# Side-chain changes in a minibinder against ribonuclease VapC

A single leucine in a loop of the target, the bacterial ribonuclease VapC, stood out at this site because residues from two binder helices gathered around it. All structures and binding outcomes described here came from computation, and none was measured in an experiment.

Target sequence: MATYLLDTTVFSLLVKEHPGVRAGLATLELTHRIVICTVVRGEVLYGLELMARGKKRQDLETKIMDLFSSLPCEPIPENAGDHYARIKRETERRGARLDENDLWIAATAVSLGAILVTTDSDFQRVLGLKMENWL

Starting binder, 65 residues: DVENLFRRYLLYAEVFANSDDEKEEVEEFLEEFFEEVEEEGLDEDEREELLIKIIRRMMKYLLKR

That leucine, target Leu30, met Leu5 and Arg8 from the binder's first helix and Ile52 and Ile55 from its third. The first helix made the remaining contacts, reaching target residues that included Arg22, Leu25 and Ser70 in helices and His32, Leu71 and Pro72 in loops. Every change was made in the binder. Each mutant was built from, and compared with, the best design so far, called the reference.

Mutant 1. Per the model, binding after L11I moved downward relative to the reference. In the binder's first helix, Leu11 had rested against target Leu25, Ser70 and Leu71, whereas the mutant could not be placed reliably. Isoleucine is just as large but branches closer to the backbone, so shape probably mattered here as well as hydrophobicity. Leu11 stayed.

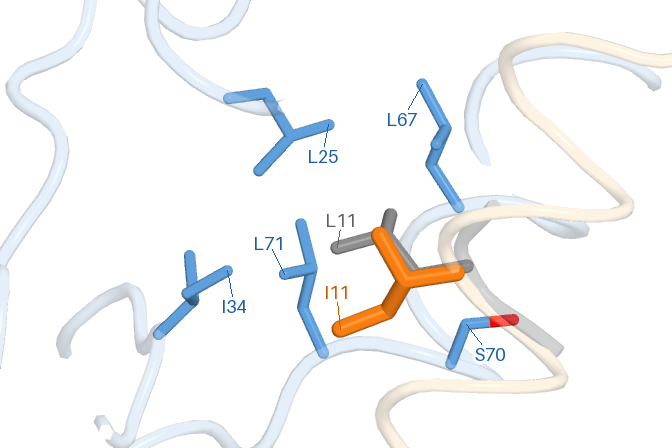
L11I is shown with the old side chain in gray, the new one in orange, and target Leu25, Ile34, Leu67, Ser70 and Leu71 in blue. The close-ups each come from a single predicted structure, whose polar contacts are dashed; the discussion ignores those that don't recur across predictions.

Mutant 2. The L5Q+L11P+I52S mutant was predicted to bind far less strongly than the reference and was discarded. Binder Leu5 and Ile52, both partners of target Leu30, became polar, while proline, which lacks the backbone NH needed for helical hydrogen bonding, entered the first helix. No dependable complex emerged, and any of the three could have contributed.

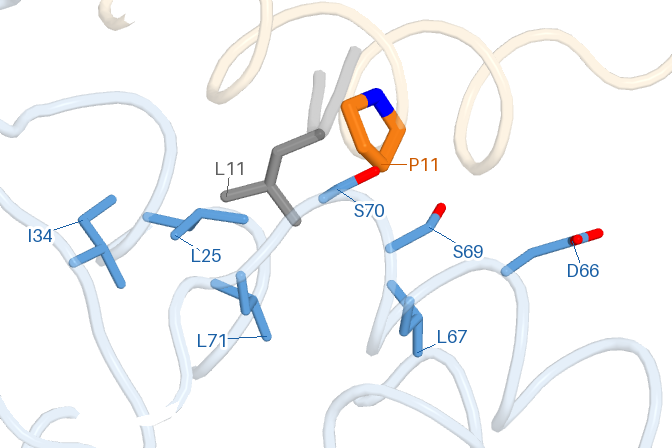
L11P is overlaid on the earlier design's pose, near target Leu25, Ile34, Ser70 and Leu71.

Mutant 3. The computed binding call for R7N was essentially no change. Binder Arg7 had leaned on target Pro72, while the shorter asparagine only grazed target Ser69, Ser70 and Pro72. This suggested that arginine's charge and length had added little. The reference remained as it was.

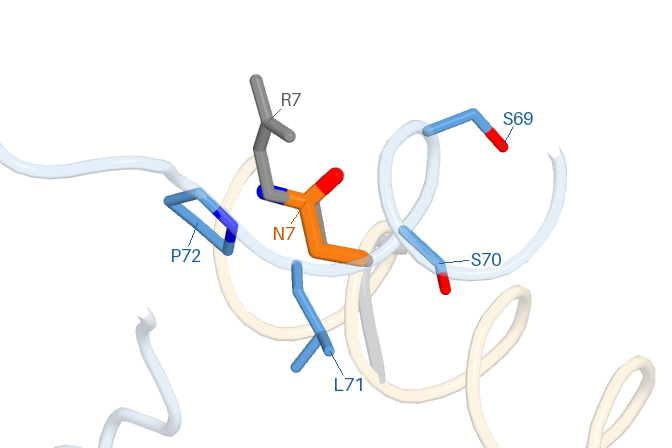
R7N is shown beside target Ser69, Ser70, Leu71 and Pro72.

Mutant 4. Predicted binding with R7Y improved. Where arginine had met only target Pro72, tyrosine lay against Ser70, Leu71 and Pro72, its broad ring plausibly covering more of this helix end and loop. Binder Asn4, Leu10 and Leu11 gained contacts with target Arg33, Ser70 and Ile34, respectively, while binder Tyr12 lost touch with target Ala26. This mutant became the reference.

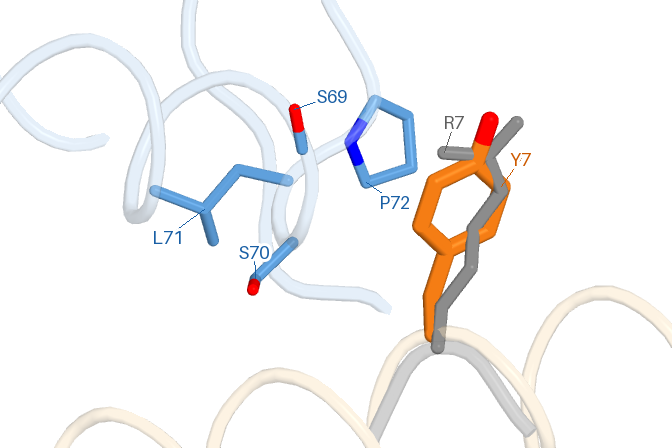
R7Y is shown with target Ser69, Ser70, Leu71 and Pro72.

Mutant 5. For L10N+L11E+F16R, the modelled call was that binding was sharply down. Binder Leu10 had touched target Ser70, Leu11 had sat among target Leu25, Ile34, Ser70 and Leu71, and Phe16 had covered target Arg22 and Ala26. A carboxylate among hydrocarbons and a positive charge beside an arginine were both plausible costs, but no reliable structure distinguished them. None of the changes was kept.

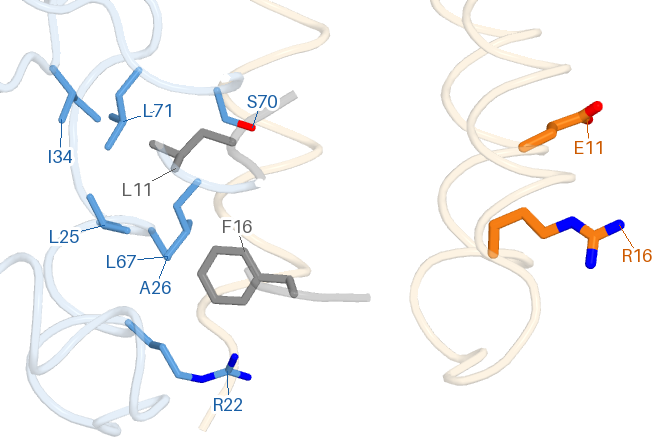
L11E+F16R is laid onto the earlier design's pose, with target Arg22, Leu25, Ala26, Ile34 and Leu71.

Mutant 6. According to the model, binding after R8L moved far downward. Binder Arg8 had hydrogen-bonded to the backbone of target Leu28, Glu29 and His32 while lying along Leu30 and Ile34. Leucine's side chain cannot donate hydrogen bonds, which probably explained why the mutant found no convincing position. Arg8 was retained.

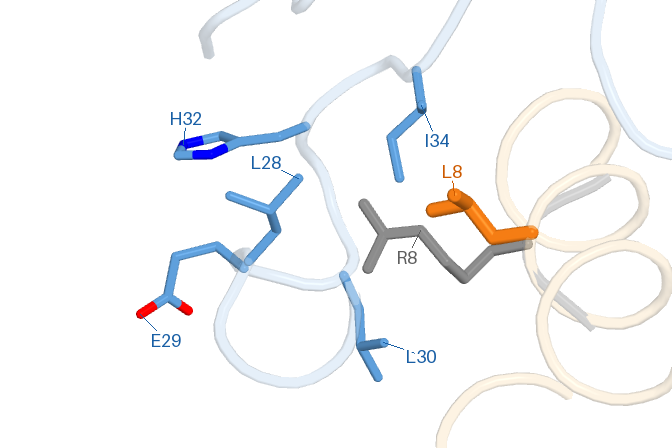
R8L is superimposed on the earlier design's pose, among target Leu28, Glu29, Leu30, His32 and Ile34.

Mutant 7. The V15W mutant was expected to bind much less strongly than the reference. Binder Val15, in the first helix, had fitted against target Leu14 and Leu25, with a backbone hydrogen bond to target Arg22. Tryptophan was probably too bulky for that space, although its placement was too uncertain to confirm a clash. Valine stayed.

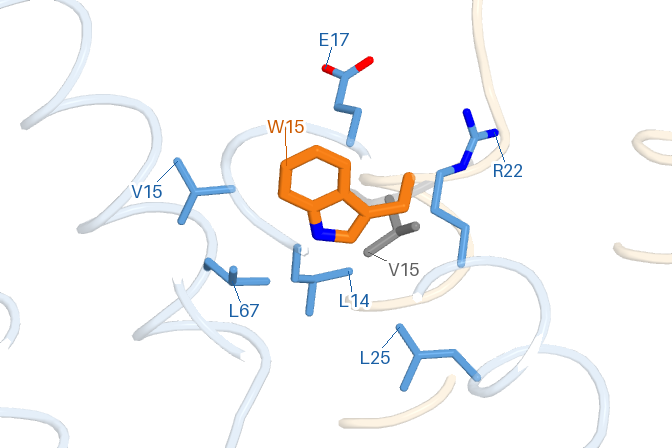
V15W is shown with the target's Leu14, Val15, Glu17, Arg22, Leu25 and Leu67.

Mutant 8. The predicted binding call for I55Y was a large loss. From the binder's third helix, Ile55 had pressed against target Leu30. A longer ring tipped with a hydroxyl may have fitted poorly into that nonpolar cluster or disturbed the binder's own packing. The mutant gave no trustworthy complex and was dropped.

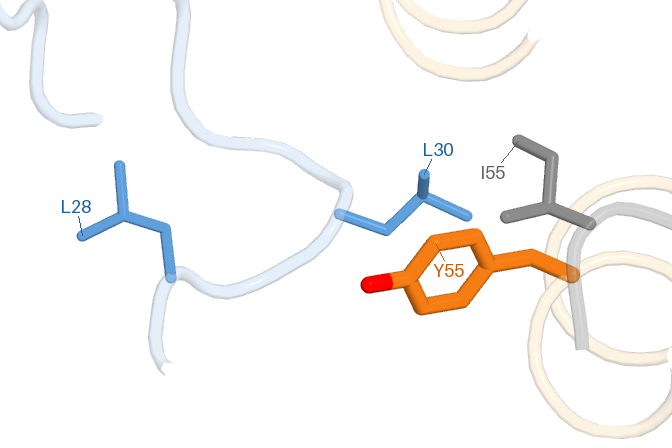
I55Y is shown next to target Leu28 and Leu30.

Mutant 9. Modelled binding with N4D worsened greatly. Binder Asn4, early in the first helix, had hydrogen-bonded to the backbone of target His32 and touched Arg33. Aspartate has nearly the same shape but replaces the donating amide with a negative charge, a likely mismatch for a backbone carbonyl. The mutant's position was unresolved, and Asn4 stayed.

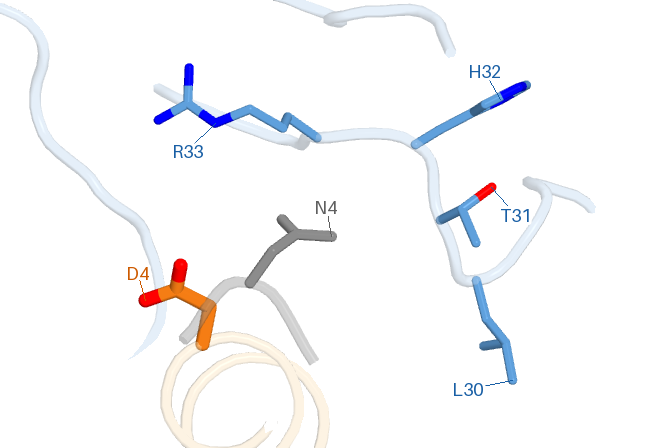
N4D is overlaid on the earlier design's pose, beside target Leu30, Thr31, His32 and Arg33.

Mutant 10. The call for L10S was that predicted binding was up. Binder Leu10 had simply rested on target Ser70, whereas serine kept that contact and added a hydrogen bond, suggesting that a small hydroxyl better suited this polar partner. Binder Tyr12 regained its contact with target Ala26, and binder Leu11 lost its contact with target Ile34. L10S joined R7Y in the reference.

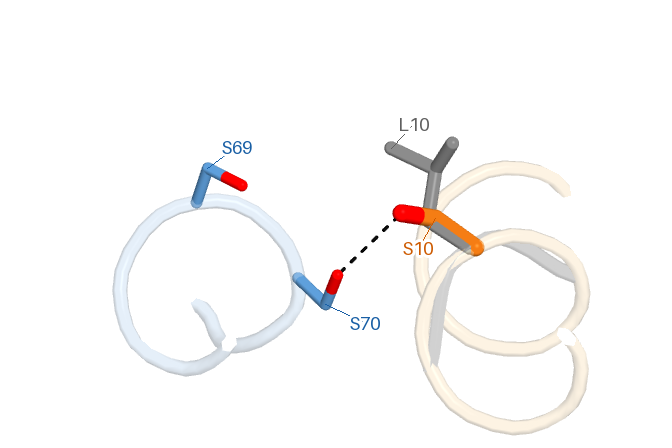
L10S is shown with target Ser69 and Ser70.

Mutant 11. Per the model, binding after V15T moved steeply downward. Binder Val15 had been nestled against target Leu14, Arg22 and Leu25, and the mutant had no well-defined placement. Threonine swaps one methyl for a hydroxyl, so polarity was the likely problem. Together with V15W, this pointed to a position that needed to be both small and nonpolar, and valine remained.

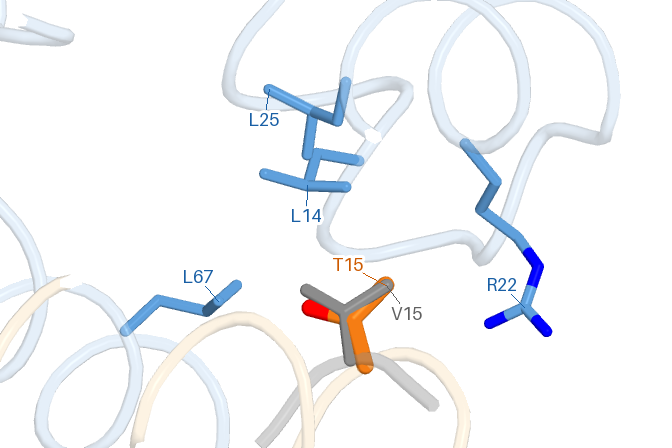
V15T is laid onto the earlier design's pose, near target Leu14, Arg22, Leu25 and Leu67.

Mutant 12. The Y7L mutant was computed to bind less strongly than the reference. Leucine still reached target Ser70 and Pro72 but missed Leu71. Binder Asn4 and Ser10 also lost their packing against target Arg33 and Ser70, respectively, although binder Ile52 gained packing against target Leu30. The ring's wider coverage again appeared useful, and Tyr7 was kept.

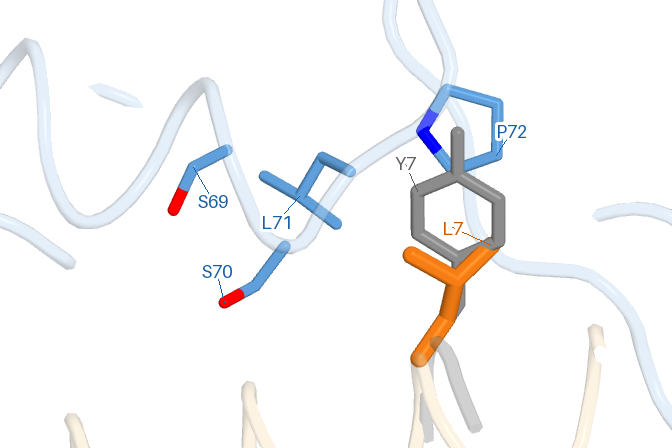
Y7L is shown beside target Ser69, Ser70, Leu71 and Pro72.

Mutant 13. The modelled binding call for S10Y+Y12F+F16T was a heavy loss. The changes replaced the small serine bonded to target Ser70, removed the hydroxyl from binder Tyr12, which had hydrogen-bonded to the backbone of target Leu25, and took away the ring lying on target Arg22 and Ala26. Their effects could not be separated, and the mutant, which lacked a credible bound structure, was set aside.

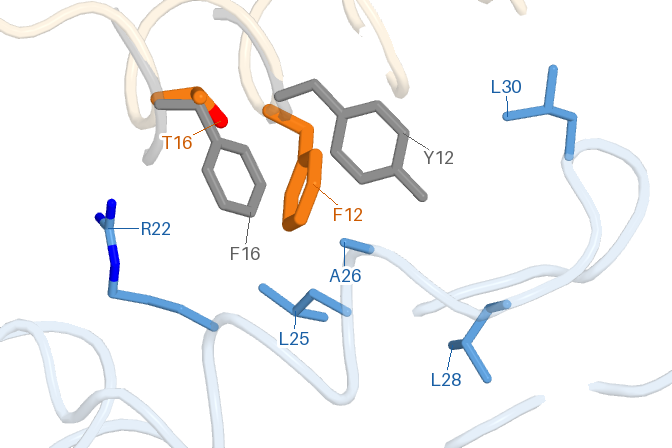
Y12F+F16T is superimposed on the earlier design's pose, with target Arg22, Leu25, Ala26, Leu28 and Leu30.

Mutant 14. Computed binding with L5E+S10D+E14A worsened severely. Binder Leu5 had touched target Leu30, Ser10 had bonded to target Ser70, and Glu14 had formed a salt bridge with target Lys63 while lying against Asp66 and Leu67. New charges at the first two positions or lost contacts at the third could have been responsible. No clear arrangement emerged, and the reference stood.

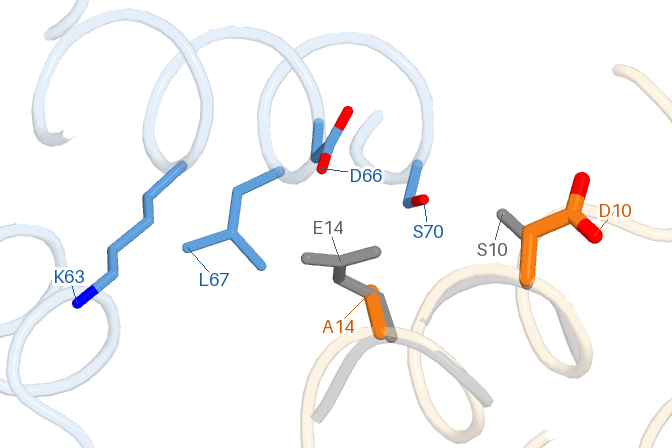
S10D+E14A is shown with target Lys63, Asp66, Leu67 and Ser70.

Mutant 15. For E14T+E48A+I52M, the model's call was that binding was up. Binder Thr14 gave up the salt bridge to target Lys63, but it removed a like charge near Asp66, stayed against Asp66 and Leu67, and hydrogen-bonded to Ser70. In the binder's third helix, Met52 settled against target Leu30, which Ile52 had by then only brushed, and binder Arg56 joined it. Binder position 48 had no steady target contact before or after. Either region could have supplied the gain, and all three changes were carried forward.

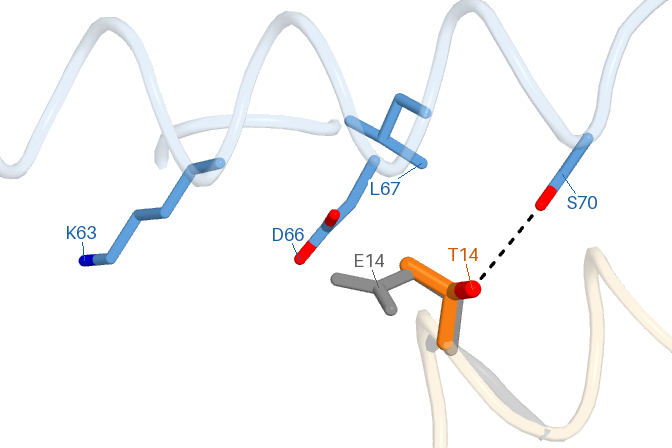
E14T is shown among target Lys63, Asp66, Leu67 and Ser70.

Mutant 16. In the model, binding after L5K+S10G+L11S moved far downward. Lysine put a charge at a position facing target Leu30, glycine removed the hydroxyl that met target Ser70, and serine replaced the leucine lying against target Leu25 and Leu71. Glycine may also have loosened the helix. The mutant could not be positioned with confidence and was not kept.

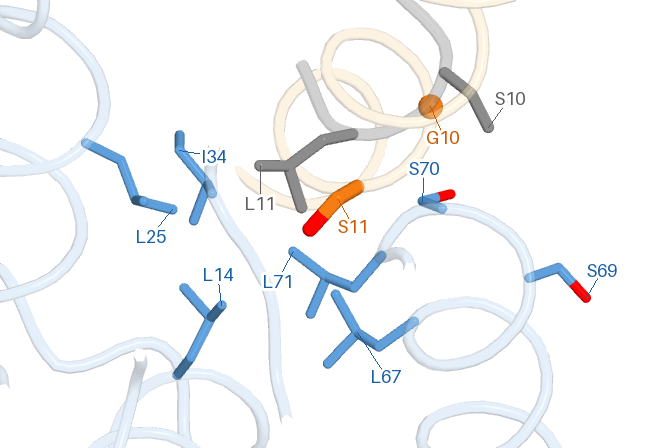
S10G+L11S is overlaid on the earlier design's pose, near target Leu25, Ile34, Leu67, Ser70 and Leu71.

Mutant 17. The Y7G+R8Q+S10D mutant was predicted to bind far less strongly than the reference. It gave up the ring over target Pro72, the arginine gripping the backbone around target Leu30, and the serine paired with target Ser70. R8L had already made losing Arg8 a reasonable suspect, but this mutant isolated no cause and yielded no reliable complex. It was discarded.

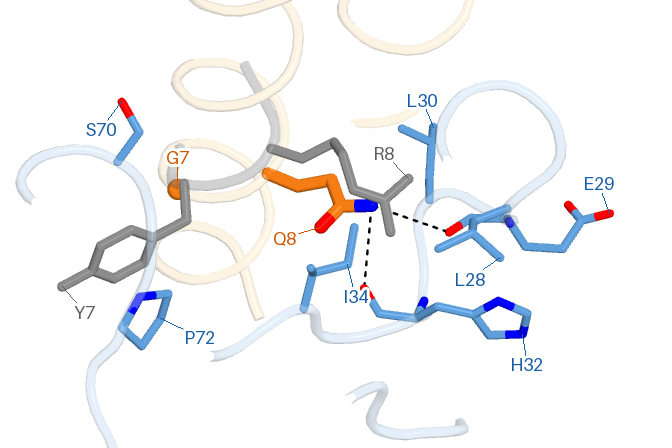
Y7G+R8Q is shown with target Leu28, Glu29, Leu30, His32, Ser70 and Pro72.

Mutant 18. The computed binding call for Y12D was a large loss. Binder Tyr12 had lain on target Leu25 and Ala26 and hydrogen-bonded to the Leu25 backbone. Short, charged aspartate could probably replace neither the ring's surface nor its hydroxyl. The bound arrangement became uncertain, and tyrosine stayed.

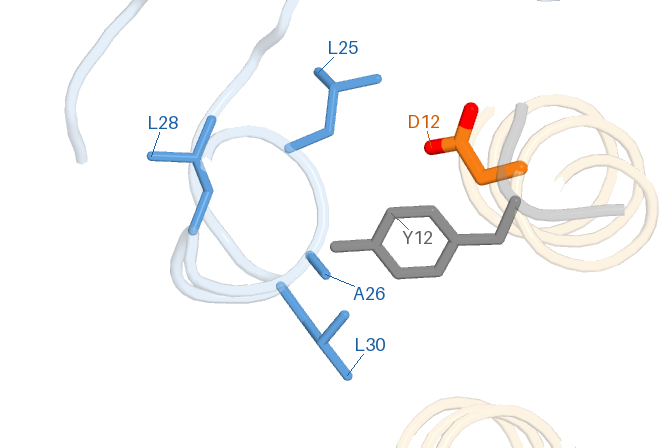
Y12D is laid onto the earlier design's pose, beside target Leu25, Ala26, Leu28 and Leu30.

Mutant 19. Predicted binding with T14N held about level. Asparagine kept the hydrogen bond to target Ser70 and traded threonine's packing against target Asp66 and Leu67 for a hydrogen bond to the Asp66 backbone. The exchange seemed roughly even, so the reference kept Thr14.

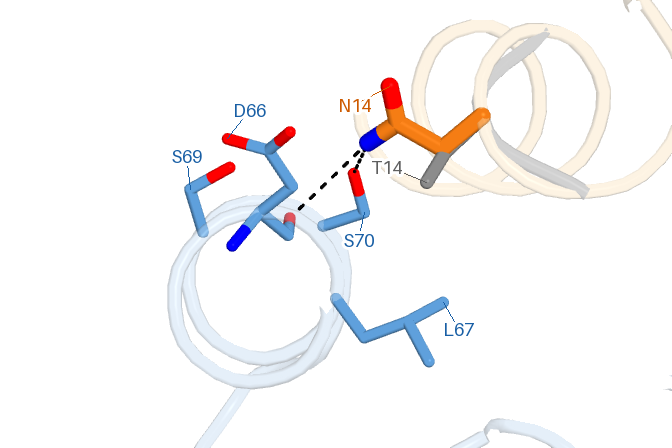
T14N is shown with target Asp66, Leu67, Ser69 and Ser70.

The best design overall was mutant 15, which carried R7Y+L10S+E14T+E48A+I52M relative to the start. It was predicted to bind far better than the starting binder, and its interface was modelled with confidence.

Final sequence: DVENLFYRYSLYATVFANSDDEKEEVEEFLEEFFEEVEEEGLDEDERAELLMKIIRRMMKYLLKR

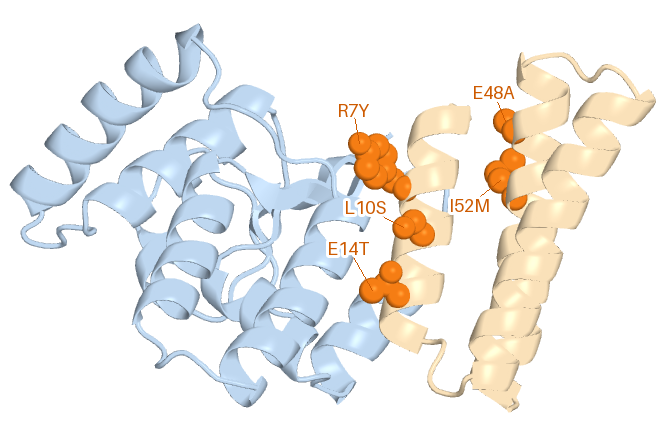
The whole final complex is shown with the target in pale blue, the binder in pale orange, and side chains that differ from the start as orange spheres.

The predictions favored an interface carried mainly by the binder's first helix. Asn4, Arg8 and Tyr12 supplied hydrogen bonds to the target backbone, and replacing any one with a side chain unable to donate such a bond was very costly. Nonpolar contacts appeared to need a close fit, with leucine preferred at binder position 11 and a small valine at 15. Around target Leu30, the favored design placed hydrophobic Leu5, Met52 and Ile55 alongside Arg56, while binder Phe16 covered target Arg22. Of these five positions, only 55 was changed alone, so the evidence for the others was weaker.

Toward target Asp66, Ser70 and Pro72, the predictions favored an aromatic ring at binder position 7, a small hydroxyl at 10 and, more tentatively, a neutral hydrogen-bonding residue such as threonine or asparagine at 14. They argued against aspartate at 4 or 12, branching near the backbone at 11, polarity at 15, and bulky rings at 15 or 55.